# A nanobody against a DinB-like protein, mutation by mutation

The surface covered by this nanobody consisted of helical stretches and neighboring loops, where acidic and basic side chains lay among hydrophobic ones. It belonged to a DinB-like domain-containing protein from Bacillaceae. All structures and binding outcomes described here were computed, not measured.

Target sequence: MTIRSILLEQLEAVYDRNHWFVCFEIAVKDLTEAEVHRKGEDGHSIFELVHHLYFYNERYLCKFLGEEVQELPRNYNTFQARDAMDWSECIADFRKVMLKFRKEITACSEEKLTKWGGTLTHLFIHNAYHIGQIVSIRKQKKWWSTHPVVKG

Starting nanobody: QVQLVESGGGMVQPGGSLRLSCAASGFTFSKSTMSWVRRAPGKGPEWVSTIRSAIDSKYYADSVKGRFTISRDNAKNTLYLQMNSLKPEDTALYYCARNADSTLPFSGFAYWGQGTQVTVSS

Co-folded model of the target and the binder:
């Protein structure tokens, strides 16, 4: 088992295939515009959580690709969409980010994966954390009627 | 040295079309998020459109959605803005800008060109 295969399996687990928990695609499946704006217990909506996921995954993709990314101001609100992005645009862009990450991790050198392995692992753990929040909101609001096949 | 040179502006009647170009040099264009910003007479800068580098995503101000199309040619280091169905309120000096942060499409433009004038009038 290689660093590459471990990272790709973790990316899969948090994006488009259920392993121990439901992946992102299942967690957001069939949500409506009205549902995604409803606040959960902690004051965040599903849209805010997905925007936060998009924001950090895109930032780390940019860093991984060697693009300019500046240090954020202290207390920058990453949950609030700042560019008039609606739900459908946010979902589409997050999907593009995750597919690009998969392509780049598949193709890059073993040296780069050794350098980035810790950072990418932390990023995907962060994704799993917020997927859990999304599912929790759906269960609290009684928007969770699926019975997905998972190990956990 | 970063250089951004806009061209393609001019005078056009309402309902007409123009295509703006921006020639870029002095930085890795293909790894940069790029934007168009305009300044109408008597107004401050207004964001128009942004194109990402890492993903194939394009964003537009509400005032131009459906009428303007941003594009890039990384082999030619050139940014484009196709402007259709032009209105008098689109009259402005149009700037090509490089975003300081590739992930923040609305804020922090590090470099600007000299601009190209677009005038929409009968």
């Amino acid at each position: 088992m290689t660093i590459r295969s471990i990272l790709l399996e973790q990316l899969e687990a948090v994006y488009d295939r259920n392993h121990w928990f439901v992946c992102f695609e299942i967690a957001v499946k069939d949500l409506t515009e009205a549902e995604v704006h409803r606040k959960g217990e902690d004051g965040h909506s599903i849209f805010e959580l997905v925007h936060h996921l998009y924001f950090y995954n895109e930032r780390y993709l940019c860093k991984f690709l060697g693009e300019e990314v500046q240090e954020l101001p202290r207390n920058y609100n990453t949950f609030q969409a700042r560019d008039a992005m609606d739900w459908s645009e946010c979902i589409a862009d997050f999907r593009k980010v995750m597919l690009k990450f998969r392509k780049e991790i598949t193709a890059c050198s073993e040296e780069k994966l050794t350098k980035w392995g810790g950072t990418l692992t932390h990023l995907f753990i962060h994704n799993a954390y917020h997927i859990g929040q999304i599912v929790s909101i759906r269960k609290q609001k009684k928007w969770w009627s699926t019975h997905p096949v998972v190990k956990g | 040295q970063v250089q951004l040179v806009e061209s393609g502006g001019g005078m056009v009647q309402p309902g007409g079309s123009l295509r703006l170009s921006c020639a870029a040099s002095g930085f890795t264009f293909s790894k940069s998020t790029m934007s168009w910003v305009r300044r109408a007479p008597g107004k401050g800068p207004e964001w128009v459109s942004t194109i990402r580098s890492a993903i194939d995503s394009k964003y537009y101000a509400d005032s131009v959605k459906g009428r303007f199309t941003i594009s890039r040619d990384n082999a030619k280091n050139t940014l484009y803005l196709q402007m259709n169905s032009l209105k008098p309120e689109d009259t402005a000096l149009y700037y090509c800008a490089r975003n300081a942060d590739s992930t923040l499409p609305f804020s922090g433009f590090a470099y600007w060109g000299q601009g190209t004038q677009v005038t929409v009038s009968s």

Residues are numbered sequentially along each chain, not by an antibody scheme. At the start, the binder's CDR2 loop met target Tyr54, Glu58, Glu67 and the helix bearing Asp93, Lys96 and Val97. CDR3 reached target residues including Phe55, Arg59 and the loop around Gln70, while CDR1 touched target Leu65. Each round mutated the best design so far, called the parent.

## Round 1: T103G

The CDR3 mutation T103G was predicted to be helpful and was carried forward. Binder Thr103 had rested against target Glu58, Arg59 and Cys62, with a hydrogen bond to Arg59. Glycine only grazed the target, while binder Arg52 gained packing against target Glu58. Removing a branched side chain may have relieved crowding or freed the backbone, though the contacts alone did not explain the gain.

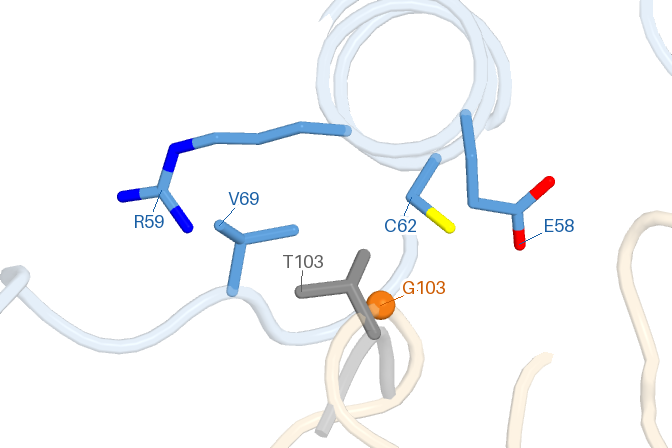
T103G beside target Glu58, Arg59, Cys62 and Val69, with the old side chain in gray, the new residue in orange and the target in blue. Each close-up shows one of several predicted models, with close polar atoms joined by dashes; the text goes by what most predictions agree on, which may be fewer bonds.

## Round 2: A54V

With A54V in CDR2, the modelled interaction got weaker, and the parent stayed. Binder Ala54 had touched target Leu61 and hydrogen-bonded through its backbone to target Glu67. Valine extended the packing to target Cys62, Leu65 and Glu67 but lost that bond. Its extra bulk probably held the backbone away from its partner.

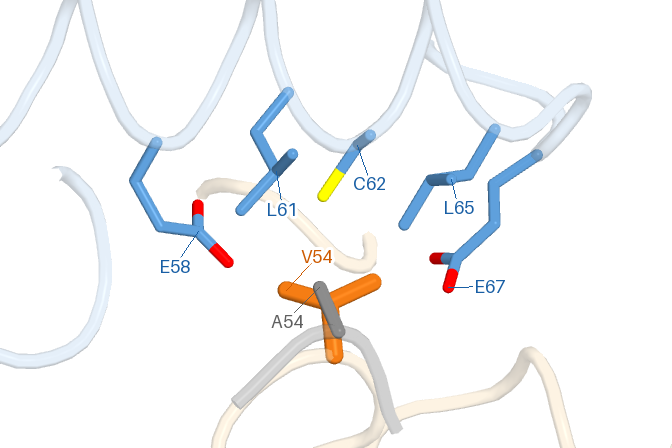
A54V with target Leu61, Cys62, Leu65 and Glu67.

## Round 3: K31N+S53H

K31N+S53H, spanning CDR1 and CDR2, was predicted to be very harmful and was dropped. In the parent, binder Lys31 hydrogen-bonded to the backbone of target Leu65, and binder Ser53 to target Glu67. The variant could not be placed reliably on the target. Asparagine's shorter reach or histidine's larger ring could have been responsible.

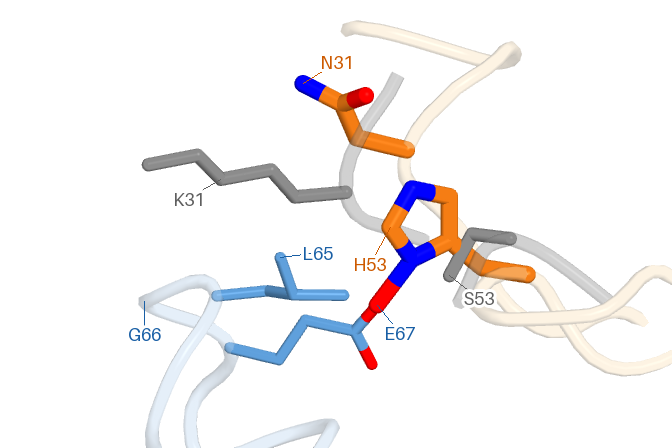
K31N+S53H near target Leu65, Gly66 and Glu67.

## Round 4: R52S

R52S in CDR2 made the modelled interaction much weaker, so arginine stayed. Binder Arg52 had formed a salt bridge with target Glu58 and a hydrogen bond with target Tyr54, whereas serine scarcely reached Glu58. Binder Tyr59 picked up a bond to target Tyr54, but other CDR2 bonds to target Glu67 and Lys96 disappeared. Engaging Glu58 may therefore have steadied the whole loop.

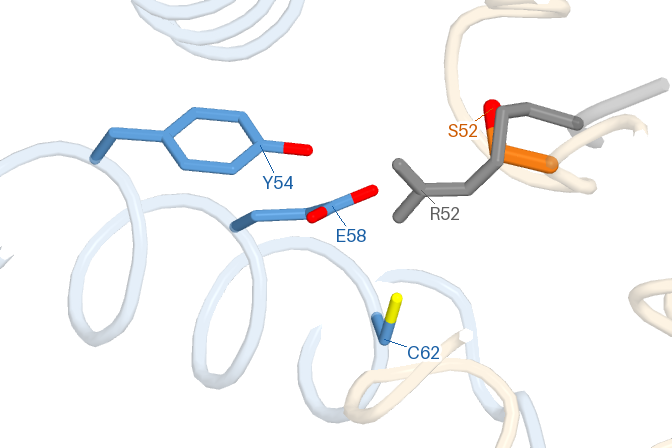
R52S with target Tyr54, Glu58 and Cys62.

## Round 5: S57Q

The prediction for S57Q, also in CDR2, was strongly harmful, and the parent was retained. Binder Ser57 had hydrogen-bonded to target Asp93 and Lys96, a pairing suited to a hydroxyl that can both donate and accept. Glutamine is polar too, but gave no trustworthy bound arrangement. It was probably too long to fit so near the helix.

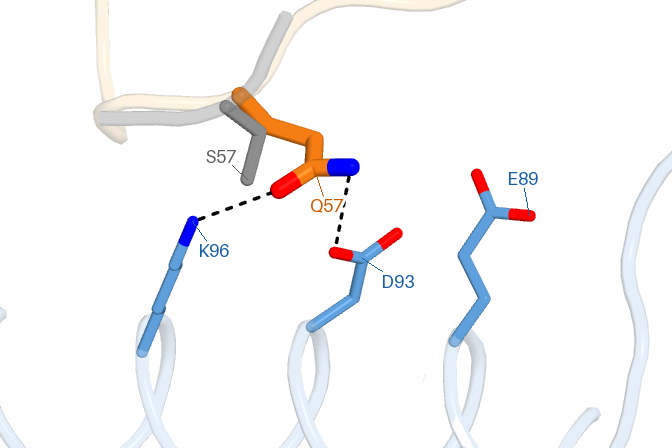
S57Q beside target Glu89, Asp93 and Lys96.

## Round 6: A100V

A100V in CDR3 was predicted to be harmful and was not kept. Binder Ala100 had made a backbone hydrogen bond to target Gln70, and valine leaned against that residue instead. The nanobody shifted, gaining a bond from its Tyr59 to target Tyr54 but losing contacts made by its Arg52, Ile55 and Asp56. The cost may have come from that disturbance of CDR2.

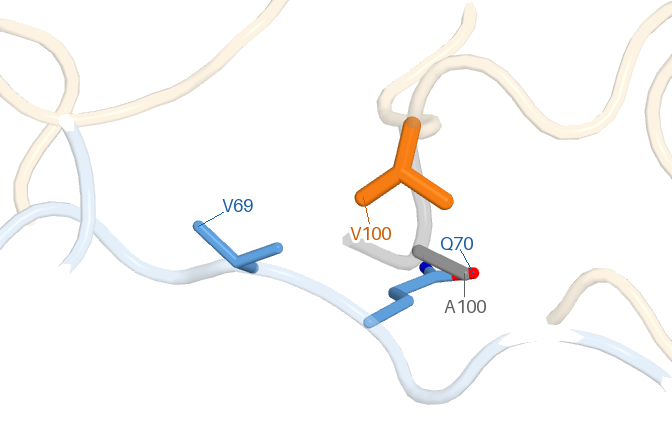
A100V near target Val69 and Gln70, with the old binder laid onto the new pose.

## Round 7: S57Y

The modelled interaction became far weaker with S57Y, which was discarded. Tyrosine retained a hydroxyl like the one binder Ser57 offered to target Asp93 and Lys96, but carried it at the end of a large ring. No dependable pose emerged. Together with the glutamine result, this suggested that space here was tight.

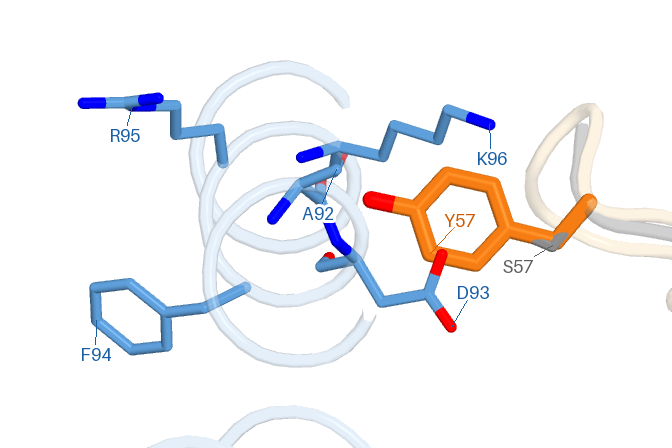
S57Y laid onto the earlier design's pose, with target Ala92 through Lys96.

## Round 8: I55D

I55D in CDR2 was predicted to do great harm, leaving the parent in place. Binder Ile55 had nestled against target Asp93, Lys96 and Val97, and the variant found no convincing placement. Aspartate probably gave up nonpolar packing while bringing a negative charge toward Asp93. Even charged target residues offer carbon surfaces that a hydrophobic partner can use.

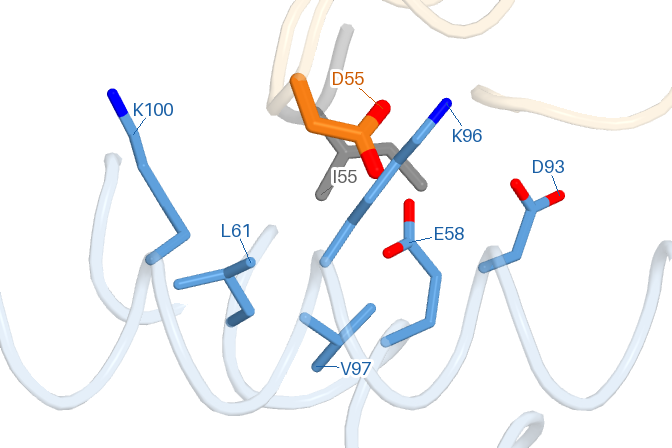
I55D laid onto the earlier design's pose, near target Leu61, Asp93, Lys96 and Val97.

## Round 9: R52K+K58E+S107G

With R52K+K58E+S107G, the modelled interaction got stronger, and this variant became the parent. Binder Lys52 preserved the packing and salt bridge with target Glu58. The hydrogen bond to target Tyr54 passed from binder position 52 to binder Tyr59, which lost its packing against target Asp93. Binder positions 58 in CDR2 and 107 in CDR3 had no lasting target contact before or after. They could have acted through overall charge or loop flexibility, so no single mutation could be credited.

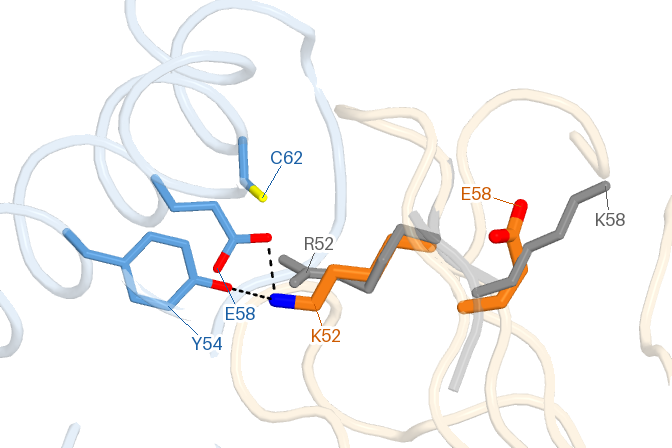
R52K+K58E with target Tyr54, Glu58 and Cys62.

## Round 10: S57E+R98K+D101A

S57E+R98K+D101A was predicted to be severely harmful and was set aside. In CDR3, binder Arg98 had only brushed target Glu68, while binder Asp101 had formed a salt bridge with target Arg59 and bonded to the backbone of target Gln70. The variant had no reliable pose. Enlarging binder Ser57 was a plausible cause, given the earlier rounds, but the CDR3 mutations may have contributed.

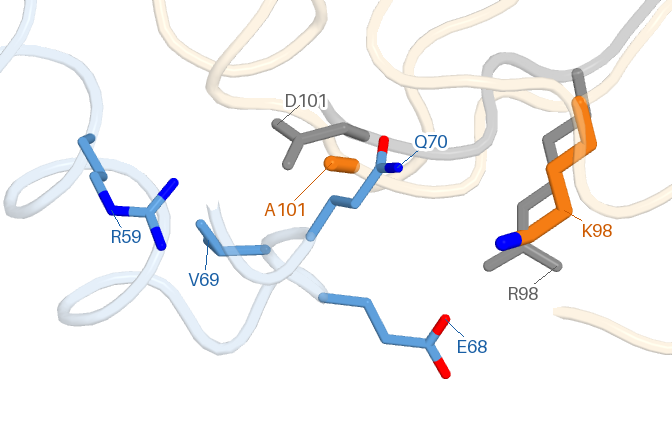
D101A+R98K near target Arg59, Glu68, Val69 and Gln70.

## Round 11: A100I+F109N

The CDR3 pair A100I+F109N was predicted to be helpful, and both mutations were carried forward. Binder Ile100, like the alanine before it, hardly met the target. Binder Phe109 had made no steady contact, but Asn109 hydrogen-bonded to target Glu68 and the backbone of target Val69 and Glu71, and lay against Gln70 and Glu71. An amide suits exposed loop backbone because it offers both donor and acceptor groups.

The pose also shifted. Binder Asn99 engaged target Glu68, and framework Trp47 met target Ala84. Binder Ala54 lost its bond to target Glu67, and binder Asp101 its salt bridge to target Arg59. The new contacts pointed toward Asn109, although neither mutation was tried alone.

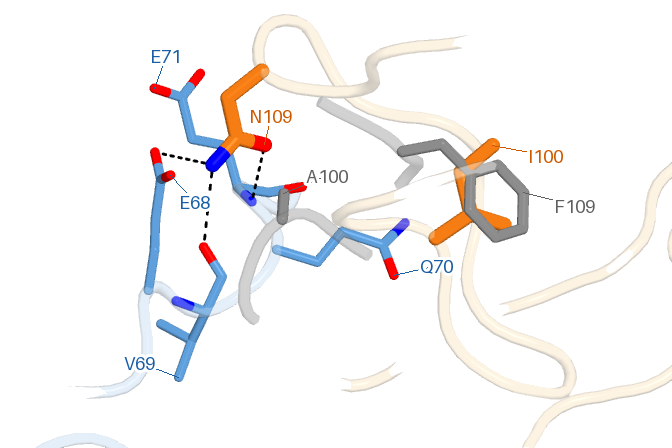
F109N+A100I with target Glu68 through Glu71, the old binder laid onto the new pose.

## Round 12: N99S

N99S in CDR3 weakened the modelled interaction sharply and was rejected. Binder Asn99 had lain against target Glu68 and hydrogen-bonded to it, whereas serine merely skimmed target Gln70. The nanobody moved and gained some packing, but CDR3 lost further polar links to target Glu68, Gln70 and Arg82. Asparagine's reach seemed to help hold this network together.

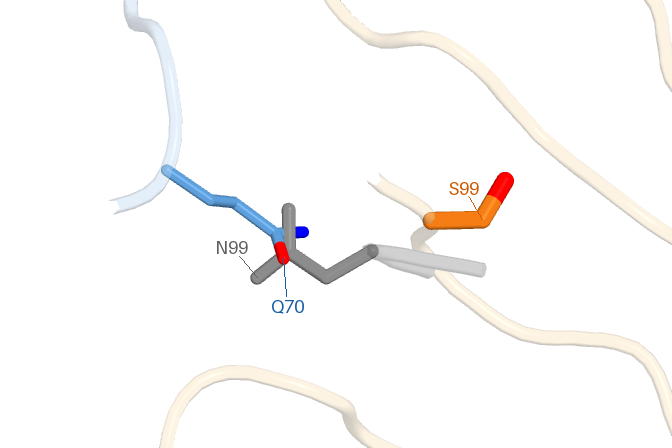
N99S near target Gln70, with the old binder laid onto the new pose.

## Round 13: N109P

N109P was predicted to be highly harmful, so asparagine remained. Proline made none of binder Asn109's contacts with the target loop from Glu68 to Glu71, and binder Asn99 also let go of target Glu68. New contacts from binder Lys31 and Ile100 did not compensate. Proline lacks a polar side chain and constrains the backbone, and either property could have mattered.

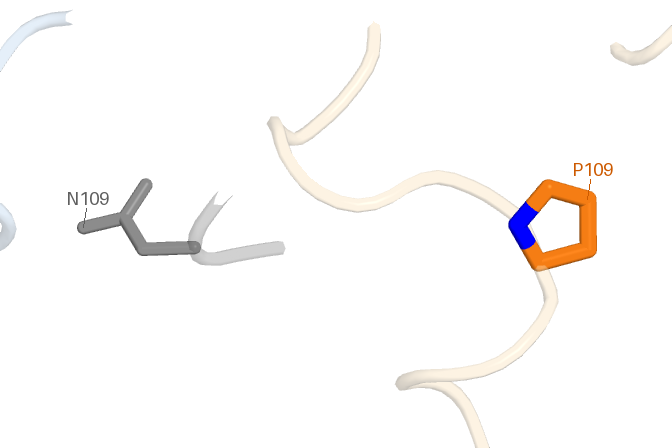
N109P with the old binder laid onto the new pose and no target residue close enough to draw.

## Round 14: K52Y

After K52Y, the modelled interaction was weaker, and the parent stood. Binder Lys52's packing and salt bridge with target Glu58 gave way to a hydrogen bond from tyrosine to target Arg82. Binder Tyr59 lost its bond to target Tyr54, and CDR3 lost some packing. Despite gains at binder Lys31, trading away Glu58 appeared to be a poor exchange.

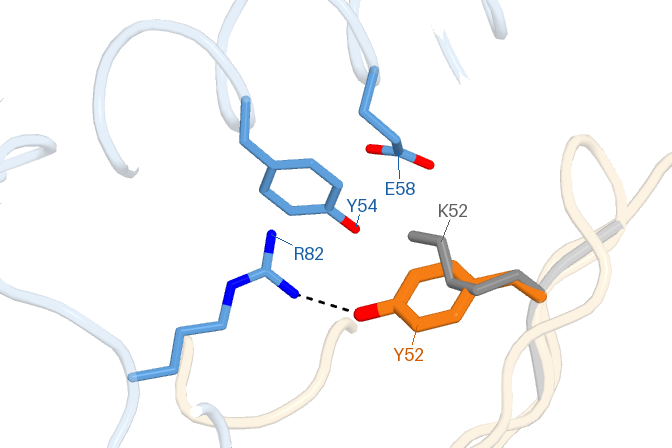
K52Y with target Tyr54, Glu58 and Arg82.

## Round 15: K52N+Y59L+D101T

K52N+Y59L+D101T was predicted to be harmless but no improvement, so the parent was kept. Binder Asn52 held target Glu58 by a hydrogen bond in place of a salt bridge. Binder Leu59 gave up tyrosine's bonds to target Tyr54 and Asp93 and sat against target Met85 and Glu89. Binder Thr101 kept the backbone bond to target Gln70, shedding both aspartate's salt bridge with target Arg82 and its like-charge approach to target Glu58. Losses and gains, including a salt bridge from framework Lys65 to target Glu89, may have cancelled.

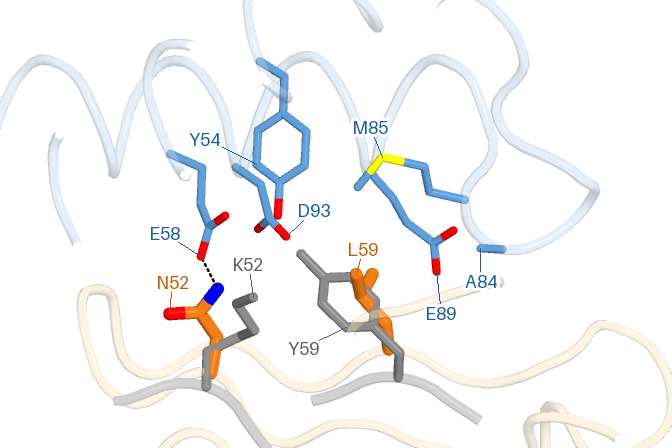
Y59L+K52N near target Tyr54, Glu58, Met85, Glu89 and Asp93.

## Round 16: K52R

K52R, which restored the starting residue, was predicted to be very harmful and was not adopted. Arginine kept binder Lys52's salt bridge to target Glu58, but its positive charge now lay near target Arg82. Binder Trp47 and Ser57 also lost contacts. Repulsion was a likely cause, suggesting that a residue accommodated in one pose can become a liability after the binder shifts.

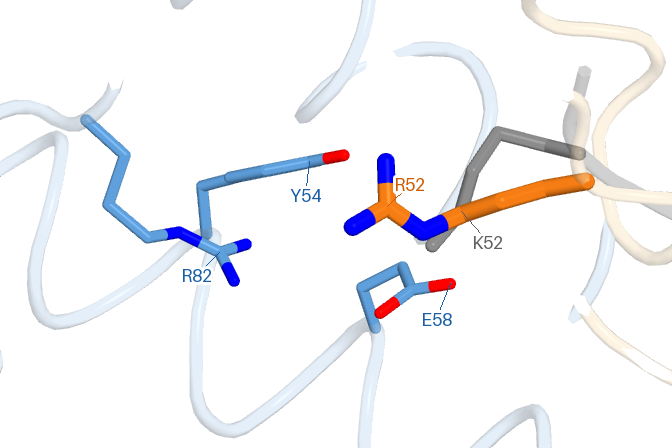
K52R beside target Tyr54, Glu58 and Arg82.

## Round 17: I55E+S57Q+I100Q

The modelled interaction got much weaker with I55E+S57Q+I100Q, and the parent was unchanged. The nanobody took a different pose, in which none of the new residues held a steady target contact. Binder Ile100 had touched little, so losing the hold of binder Ile55 and Ser57 around target Asp93 and Lys96 was the likelier explanation, consistent with rounds 5 and 8.

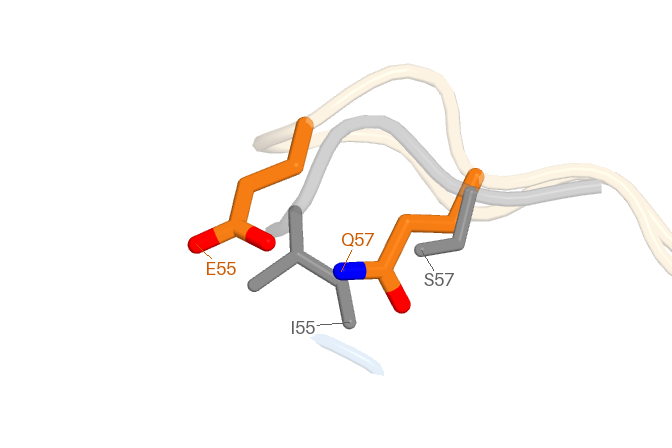
I55E+S57Q with the old binder laid onto the new pose and no target residue near enough to draw.

## Round 18: A54G+P105S

A54G+P105S was predicted to be strongly harmful and was dropped. Binder Ala54 had touched target Leu61. In CDR3, binder Pro105 had fitted against target Leu72, Pro73 and Tyr76, with a backbone bond to target Gln70. The variant could not be positioned with confidence. Both mutations removed nonpolar surface and probably loosened their loops, so their effects could not be separated.

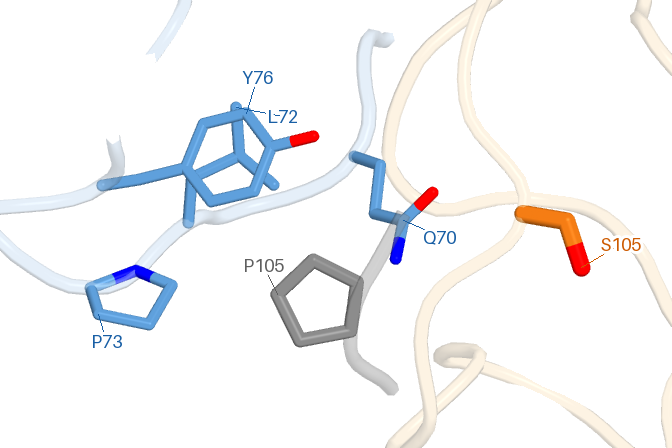
P105S laid onto the earlier design's pose, with target Gln70, Leu72, Pro73 and Tyr76.

## T103G+R52K+K58E+S107G+A100I+F109N

The best design was the one from round 11, which also carried the mutations from rounds 1 and 9. Its interface was modelled with confidence, and its predicted interaction was far stronger than that of the starting nanobody.

Final nanobody: QVQLVESGGGMVQPGGSLRLSCAASGFTFSKSTMSWVRRAPGKGPEWVSTIKSAIDSEYYADSVKGRFTISRDNAKNTLYLQMNSLKPEDTALYYCARNIDSGLPFGGNAYWGQGTQVTVSS

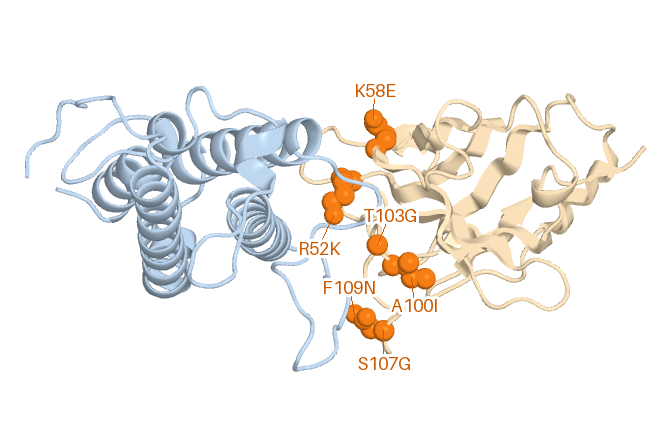
The whole final complex, with the target pale blue, the binder pale orange and side chains that differ from the start as orange spheres.

## What this target wants from a binder

Against target Asp93, Lys96 and Val97, the predictions favored hydrophobic isoleucine at binder position 55 and a small hydroxyl side chain at 57. Alanine suited binder position 54, beside target Leu61. At binder position 52 they favored a side chain that engaged target Glu58 without bringing positive charge near target Arg82. Lysine did this, and asparagine was tolerated alongside other mutations.

Along the target loop from Glu68 to Tyr76, the predictions favored hydrogen-bonding asparagines at binder positions 99 and 109. Binder Leu104 and Pro105 supplied nonpolar packing, though neither was tested alone, and glycine was preferred to threonine at 103.

The binder changes to avoid, by these predictions, were an acid at 55, larger side chains at 57, valine at 54, serine at 99, proline at 109, and serine, tyrosine or, in the final pose, arginine at 52.